Designing a minibinder against DNA polymerase-3 subunit chi

The target is DNA polymerase-3 subunit chi from Sphingosinicellaceae.

Target sequence: MIGAAPTSVGFYHCTRSRPFDVVPVLAGKAVEAGHRVLIHSADSGELDALDSHLWTYDPGSFLPHGRDNPAAQPIFLTDDFAPANGADLLISLGGKLPGDPAAFARVLYLFDGNDEDSLAAARAHWRALKAREGVEPVYWTQGEKGGWQKAG

Starting binder sequence: MSELERALMRLLRRARRFPRKFAHVIGYLEILHPRYKQAERAYEELKGSEEEEAARKEYEKFKRLLEEKMKIMEEIVKEAEESGGPEEGAAQ

Here is the predicted structure of the unmutated complex.
């Protein structure tokens, strides 16, 4: 197979912000870059809260998203990894990764670095992906201003 | 159709004269509008039930949101109209 770049799997170690609060900025940047976005959580209450948050977080923001009619959604919120809206970028909020992350061009795995269980899960995922062909795990940390810095 | 919805349709018609400039804003409002209608319908259907208060809050949230976004869009469309008129190839 020639020409396929490996899937970048970014591990976003959230310390100054909660993963939930980081999603609108990352989803917005992804859409500006031309991606269609899938946002995954296994928790339907979290998806409902995020849907509401994306509508209201910034009065000046126009970030189209939804839980229904995936073909119409540049950002689709779901508990399924199938990219029903044609997404090539996955944001994982709920601590899980798809069986085949290479089905996406990019994966953003957000985890709460202040929660020991979330940190342990992220480290386990990291180790599994480091051994896997077709993916390139990348580690991001928050600097003092809350910006993201590559750490490995 | 309510007066709010008529105002939305008029605003969208104006914005479509600048399709490259406002594509994402138009798309946003076209997704928000049916969500607002869904909330309105749910509130009407649940009047008198135990769920009425929650349905009312949801309806009021989306109504306020739609009004707020329309106000912002009105201002940016007005600026575009004052600055240069419709884009080439805009649909009527």
């Amino acid at each position: 197979m020639i020409g396929a770049a490996p899937t970048s799997v970014g591990f976003y170690h959230c310390t100054r912000s909660r993963p939930f609060d980081v999603v609108p900025v990352l989803a917005g940047k992804a859409v500006e870059a031309g991606h269609r976005v899938l946002i995954h959580s296994a928790d339907s209450g979290e998806l409902d809260a995020l849907d509401s948050h994306l509508w209201t977080y910034d009065p000046g923001s126009f970030l189209p998203h939804g839980r229904d009619n995936p073909a119409a959604q540049p950002i689709f919120l779901t508990d399924d990894f199938a990219p029903a809206n044609g997404a090539d970028l996955l944001i994982s909020l709920g601590g899980k990764l798809p069986g085949d992350p290479a089905a996406f061009a990019r994966v953003l795995y957000l985890f709460d670095g202040n929660d020991e269980d979330s940190l342990a899960a992220a480290r386990a995922h990291w180790r599994a992906l480091k051994a896997r062909e077709g993916v390139e795990p990348v580690y991001w940390t928050q600097g003092e201003k809350g910006g993201w810095q590559k750490a490995g | 159709m309510s007066e709010l919805e008529r105002a939305l349709m008029r605003l969208l018609r104006r914005a479509r004269r600048f399709p490259r400039k406002f594509a994402h804003v138009i798309g946003y409002l076209e997704i928000l509008h049916p969500r607002y209608k869904q909330a309105e319908r749910a509130y009407e259907e649940l009047k008198g039930s135990e769920e009425e208060e929650a349905a009312r809050k949801e309806y009021e949230k989306f109504k306020r949101l739609l009004e707020e976004k329309m106000k912002i869009m009105e201002e940016i469309v007005k600026e575009a109209e004052e600055s240069g008129g419709p884009e080439e190839g805009a649909a009527q």

All structures and outcomes here are computed predictions rather than measurements, and real binding may differ.

Trial 1 makes p.Lys69Ala in the starting binder. Lys69, on helix 3, hydrogen-bonds to the target backbone at Asp58, Pro59 and Ser61 and touches Pro59 and Phe62. Now, when it comes to this edit, predicted binding gets worse. No reliable bound arrangement emerges, probably because alanine cannot bond to that loop. The start remains the running best.

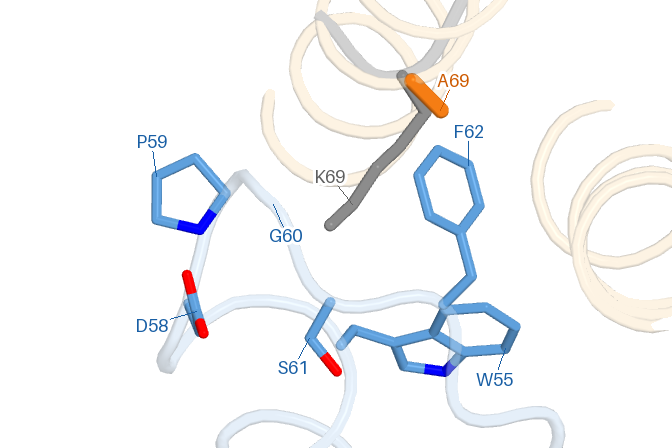
The p.Lys69Ala variant overlaid on the earlier pose near target Asp58 to Phe62, with the old side chain gray, the new orange and target residues blue. These views use one predicted model apiece and draw its polar contacts as dashes; some don't hold up in repeat predictions, and the text doesn't count them.

Trial 2 makes p.Ile31Asn on helix 2, where isoleucine rests against target Trp55 and Pro64. The predicted binding verdict: greatly improved. Asparagine still touches Trp55 and hydrogen-bonds to target Gln73 and the His65 backbone, suggesting that this spot suits a small polar group. Binder Tyr28 also gains a bond to the target's Trp55 backbone. This becomes the running best.

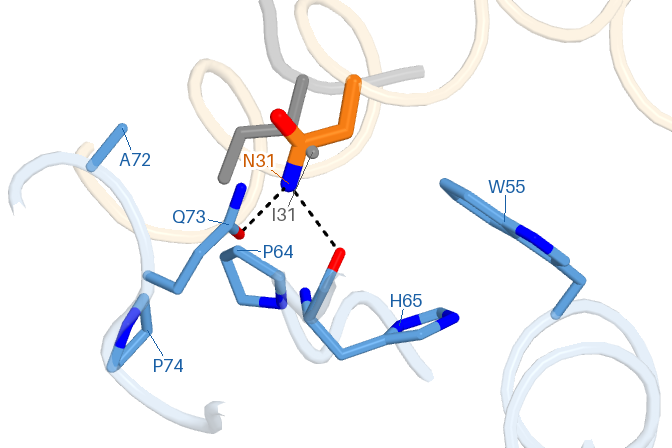
The p.Ile31Asn edit beside target Trp55, Pro64, His65 and Gln73.

Trial 3 makes p.Leu65Met on helix 3, where leucine contacts target Trp55 and Thr56. Under this edit, predicted affinity goes down sharply. Methionine reaches the same residues, but binder Arg35 and Phe62 lose Trp55, so the longer chain may disturb its neighbours.

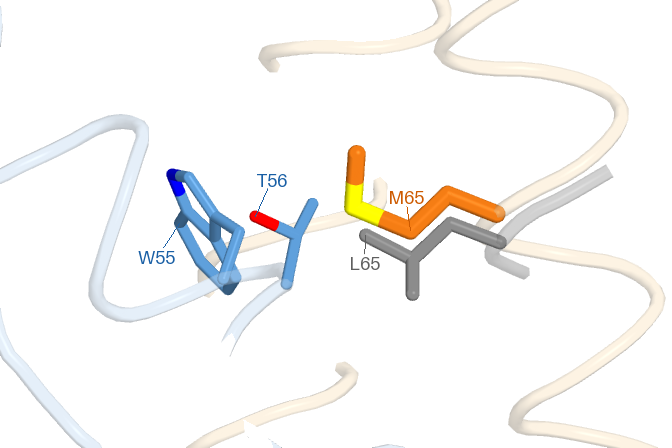
The p.Leu65Met edit beside target Trp55 and Thr56.

Trial 4 makes p.His24Leu on helix 2, where histidine touches target Pro64. When you put leucine here, predicted affinity rises. It meets both Val31 and Pro64 of the target, plausibly a better match for these nonpolar side chains, although binder Tyr28 loses Pro64. The edit joins the running best.

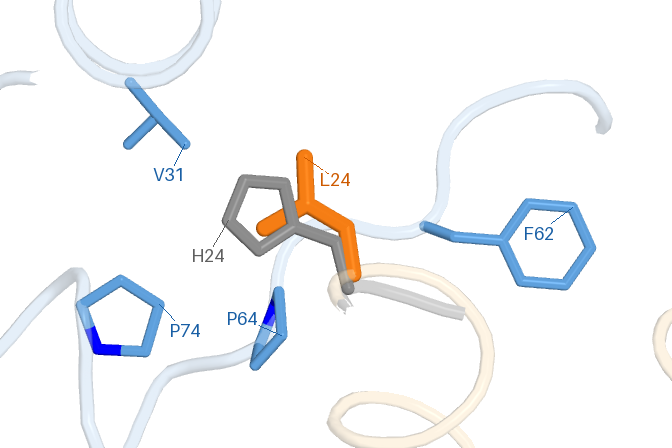
The p.His24Leu edit beside target Val31 and Pro64.

Trial 5 combines p.Leu24Arg, p.Phe62Tyr and p.Lys69Leu. The old residues contact, respectively, target Val31 and Pro64, Trp55, and the Asp58 to Phe62 loop. When it comes to this combination, predicted binding gets much worse. The binder cannot be placed with confidence. Leucine's inability to make lysine's hydrogen bonds may contribute, but the edits are not separated.

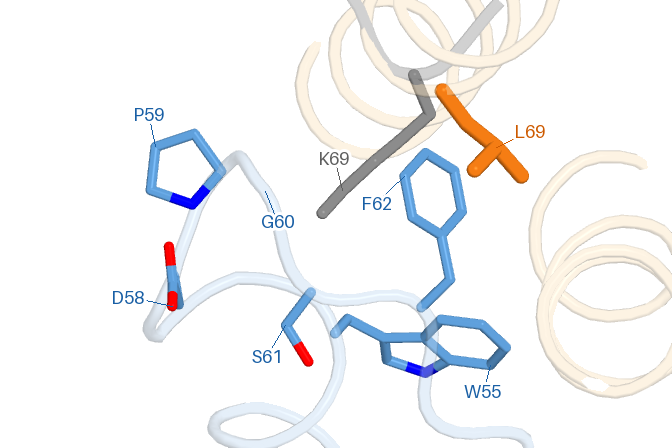
The p.Lys69Leu edit overlaid on the earlier pose near target Asp58 to Phe62.

Trial 6 combines p.Tyr28Trp, p.Leu65Pro and p.Lys69Ile. Binder Tyr28 contacts target Trp55, Phe62 and Leu63, Leu65 meets Trp55 and Thr56, and Lys69 holds the target loop. The computed binding verdict: greatly worsened. No dependable placement results. Proline may distort helix 3, though any of these edits could be responsible.

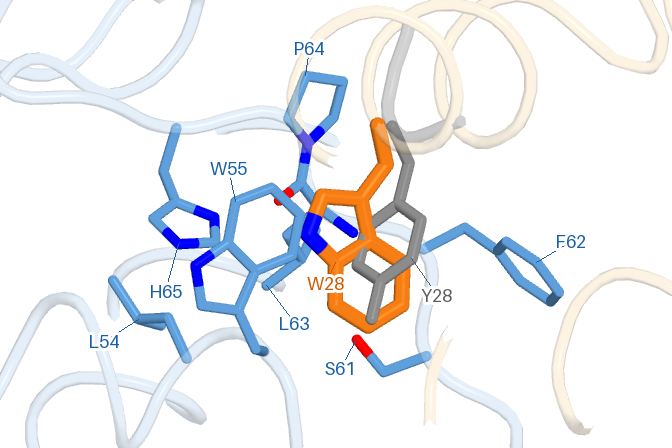
The p.Tyr28Trp edit overlaid on the earlier pose near target Trp55, Phe62 and Leu63.

Trial 7 makes p.Val25Lys on helix 2, where valine lies against target Phe62. Under this edit, expected affinity holds about steady. Lysine keeps the contact, presumably through the hydrocarbon part of its side chain. The running best retains valine.

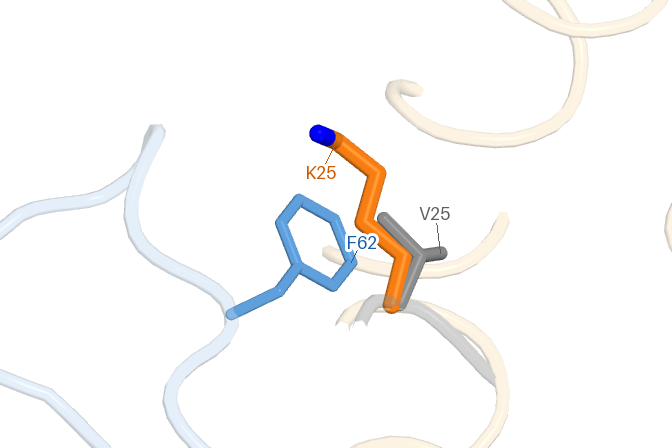
The p.Val25Lys edit beside target Phe62.

Trial 8 makes p.Tyr28Val on helix 2. Tyrosine nestles against target Trp55, Phe62 and Leu63 and hydrogen-bonds to the Trp55 backbone. When you put valine here, predicted affinity falls steeply. The binder's position becomes uncertain, likely because valine supplies neither the broad ring nor the hydroxyl.

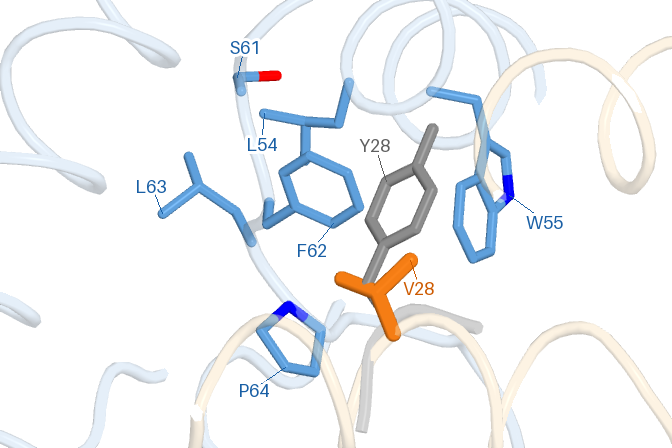
The p.Tyr28Val edit beside target Trp55, Phe62 and Leu63.

Trial 9 combines p.Tyr28Asp, p.Asn31Tyr and p.Leu32Met on helix 2. All the old residues touch target Trp55, and Asn31 also bonds to target His65 and Gln73. Now, with these edits, modelled binding gets much worse. No trustworthy complex emerges. Losing Tyr28 might suffice, given trial 8, but the other edits may contribute.

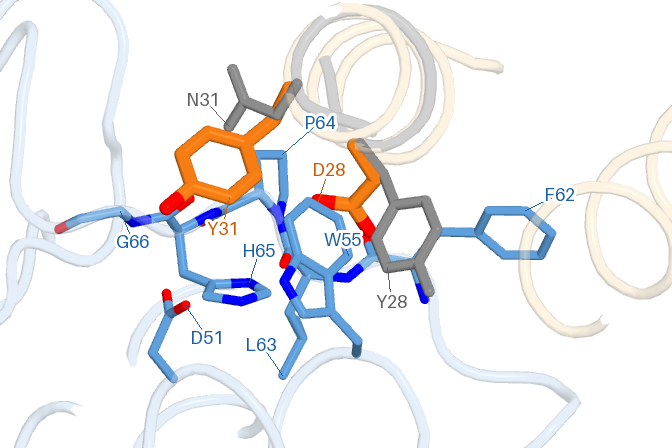
The p.Tyr28Asp and p.Asn31Tyr edits overlaid on the earlier pose near target Trp55 and His65.

Trial 10 makes p.Leu32Ser, replacing a leucine that leans on target Trp55. The predicted binding verdict: much worse. Serine only grazes Trp55, binder Asn31 loses contact with it, and Tyr28 loses its hydrogen bond. New contacts elsewhere apparently cannot replace nonpolar cover for the tryptophan.

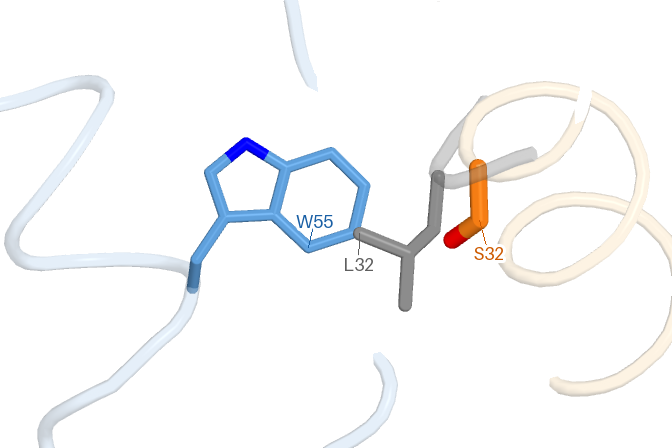
The p.Leu32Ser edit beside target Trp55.

Trial 11 makes p.Lys69Arg, where lysine bonds to the target's Asp58, Pro59 and Ser61 backbone and touches its Phe62. Under this edit, computed affinity goes down. Arginine keeps those contacts, adding a bond to the target's Trp55 backbone and packing against Pro59. The contacts do not explain the decline.

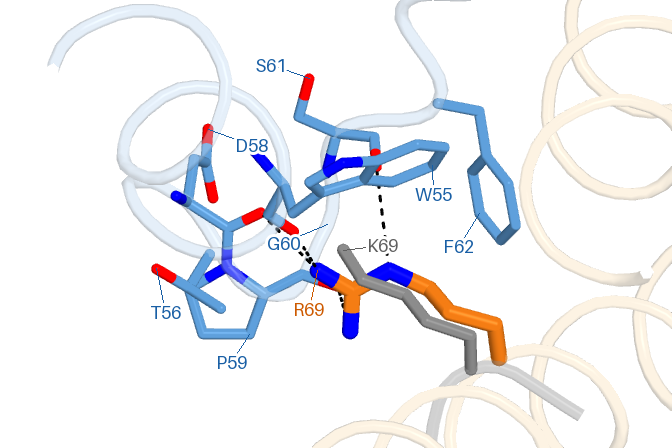
The p.Lys69Arg edit beside target Trp55 and Asp58 to Phe62.

Trial 12 makes p.Lys69Gly, replacing the same loop-binding lysine. When you put glycine here, expected affinity falls sharply. The loop hydrogen bonds vanish, target Phe62 is scarcely reached, and binder Tyr28 loses its bond. Besides removing an anchor, glycine may loosen helix 3.

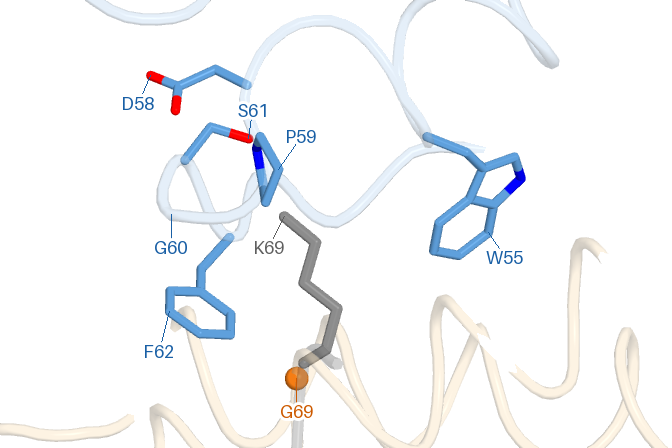
The p.Lys69Gly edit beside target Asp58 to Phe62.

Trial 13 combines p.Val25Asn, p.Leu32Lys and p.Leu65Pro. The valine touches target Phe62, both leucines touch target Trp55, and Leu65 also meets Thr56. When it comes to this set, predicted binding gets far worse. The binder sits differently, with Asn25 and Lys32 against target Trp55 and Pro65 against target Pro59. Added polarity and a strained helix could both matter.

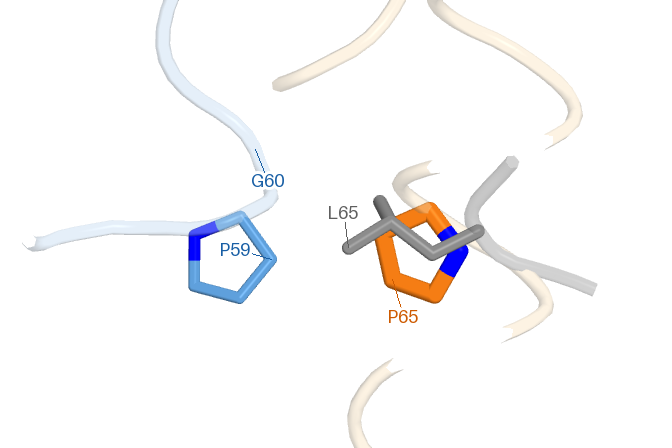
The p.Leu65Pro edit near target Pro59 and Gly60, with the old binder overlaid on the new pose.

Trial 14 makes p.Met73Trp on helix 3, where methionine just brushes target Phe62. The modelled binding verdict: greatly worsened. Tryptophan makes fuller contact with that ring, but binder Leu65 loses target Thr56. The extra bulk may shift the helix.

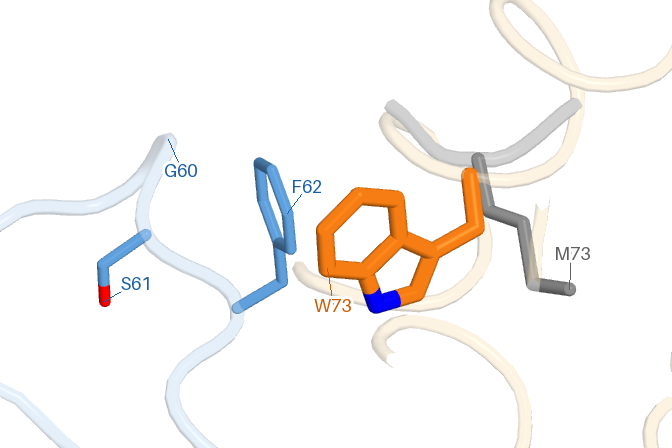
The p.Met73Trp edit beside target Gly60, Ser61 and Phe62.

Trial 15 combines p.Met9Glu, p.Val25Arg and p.Leu65Ile. Met9, on helix 1, has no lasting target contact, Val25 touches target Phe62, and Leu65 touches target Trp55 and Thr56. Under these edits, predicted affinity goes up. Those contacts are unchanged, while binder Tyr28 regains target Pro64, Leu29 meets target Phe62, and Lys61 bonds to target Ser52. The helices may settle more snugly, though no single edit can be credited. All three enter the running best.

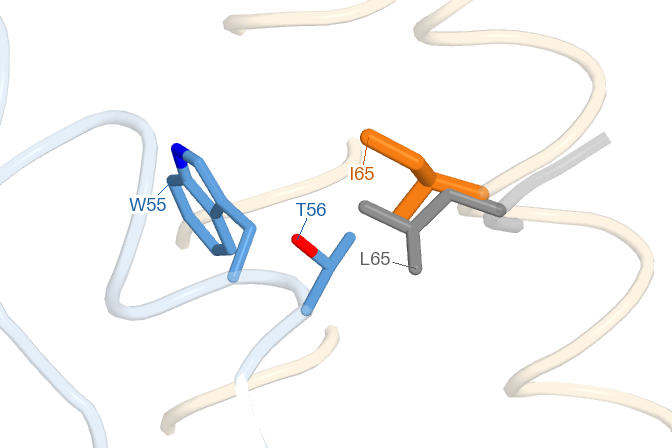
The p.Leu65Ile edit beside target Trp55 and Thr56.

Trial 16 combines p.Leu24Lys, p.Leu29Gly and p.Arg35Gln on helix 2. The old residues contact, respectively, target Val31 and Pro64, Phe62, and Trp55. When you put these edits into the binder, computed affinity falls steeply. Its placement is unreliable, perhaps reflecting both lost nonpolar packing and a floppier helix.

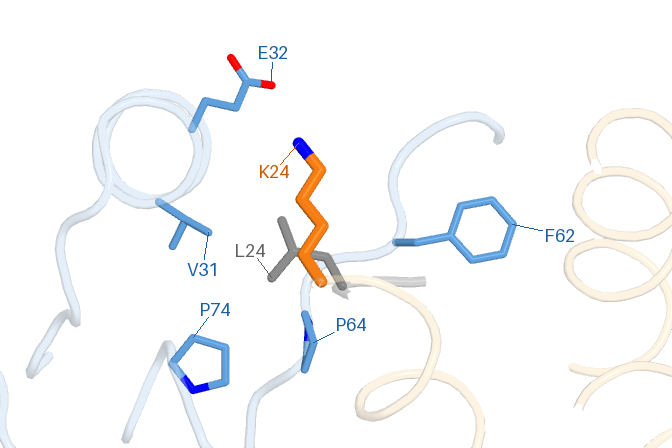
The p.Leu24Lys edit overlaid on the earlier pose near target Val31 and Pro64.

Trial 17 makes p.Glu9Met, reverting a residue with no persistent target contact. Now, with this edit, predicted binding stays about where it was. Methionine has no lasting contact either, suggesting that the gain in trial 15 comes from Arg25, Ile65 or both. The running best keeps Glu9.

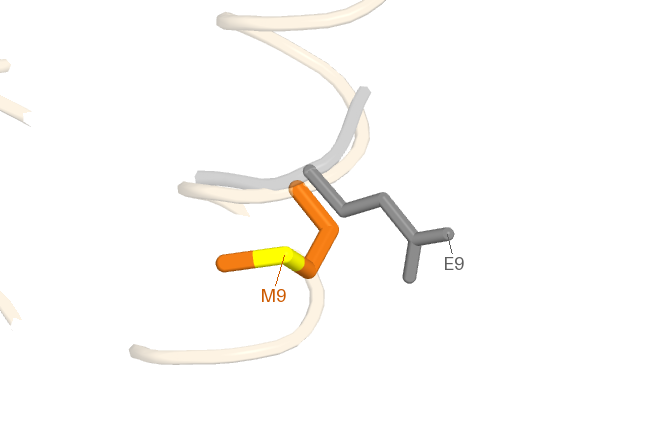
The p.Glu9Met edit, with no target residue close enough to draw.

Trial 18 combines p.Gly27Tyr on helix 2 with p.Ile65Val and p.Ile72Trp on helix 3. Gly27 skims target Pro64, Ile65 contacts target Trp55 and Thr56, and Ile72 contacts target Pro59 and Phe62. The expected binding verdict: much worse. Tyr27 engages target Pro64 and Ala72, and Trp72 adds target Gly60, but Val65 hardly reaches its partners. Binder Tyr28 and Asn31 lose their bonds to the target backbone, so gains at the edge may come at the centre's expense.

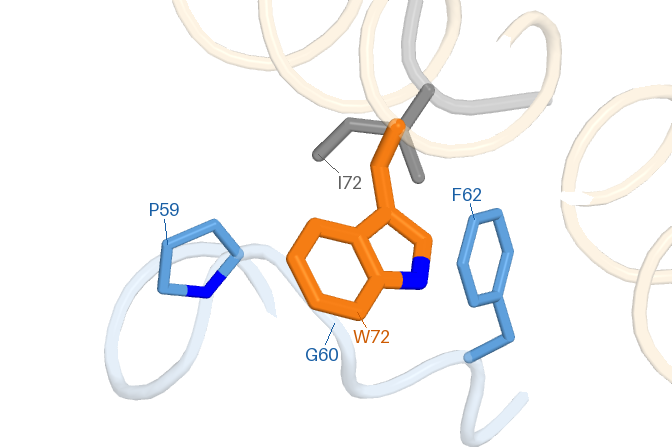
The p.Ile72Trp edit beside target Pro59, Gly60 and Phe62.

The best design overall comes from trial 15 and carries p.Met9Glu, p.His24Leu, p.Val25Arg, p.Ile31Asn and p.Leu65Ile. It has a confidently modelled interface and is predicted to bind far better than the start.

Final binder sequence: MSELERALERLLRRARRFPRKFALRIGYLENLHPRYKQAERAYEELKGSEEEEAARKEYEKFKRILEEKMKIMEEIVKEAEESGGPEEGAAQ

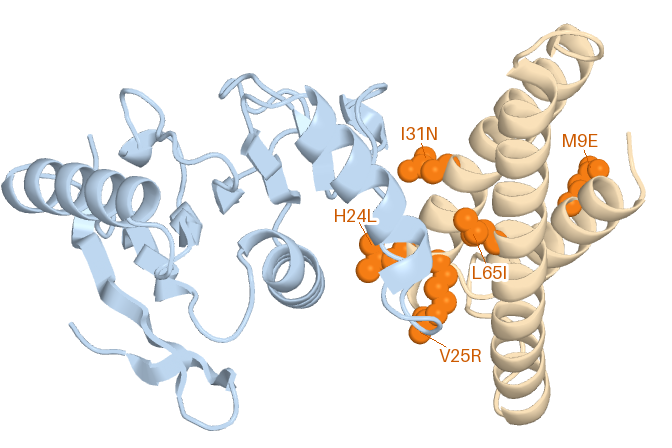
The whole final complex, with the target pale blue, the binder pale orange and side chains that differ from the start as orange spheres.

The predictions favor a binder whose helices 2 and 3 cover target Trp55, Phe62 and Pro64 while hydrogen-bonding to nearby backbone. On the binder, that means tyrosine at 28 for its ring and hydroxyl, asparagine at 31 for target His65 and Gln73, and lysine at 69 for the target loop, where even arginine fares worse. Nonpolar leucines suit 24 and 32, and leucine or isoleucine suits 65. Position 25 accepts valine or a long, positively charged side chain, while binder Leu29, Arg35, Phe62 and Ile72 complete the packing.

The predictions disfavor shrinking binder residues 28, 32 or 69, and placing methionine at 65 or tryptophan at 73. Introducing proline or glycine into these helices also looks risky, though that evidence comes mostly from combined edits. Extra contacts alone are a poor guide, especially when they unsettle the arrangement around target Trp55.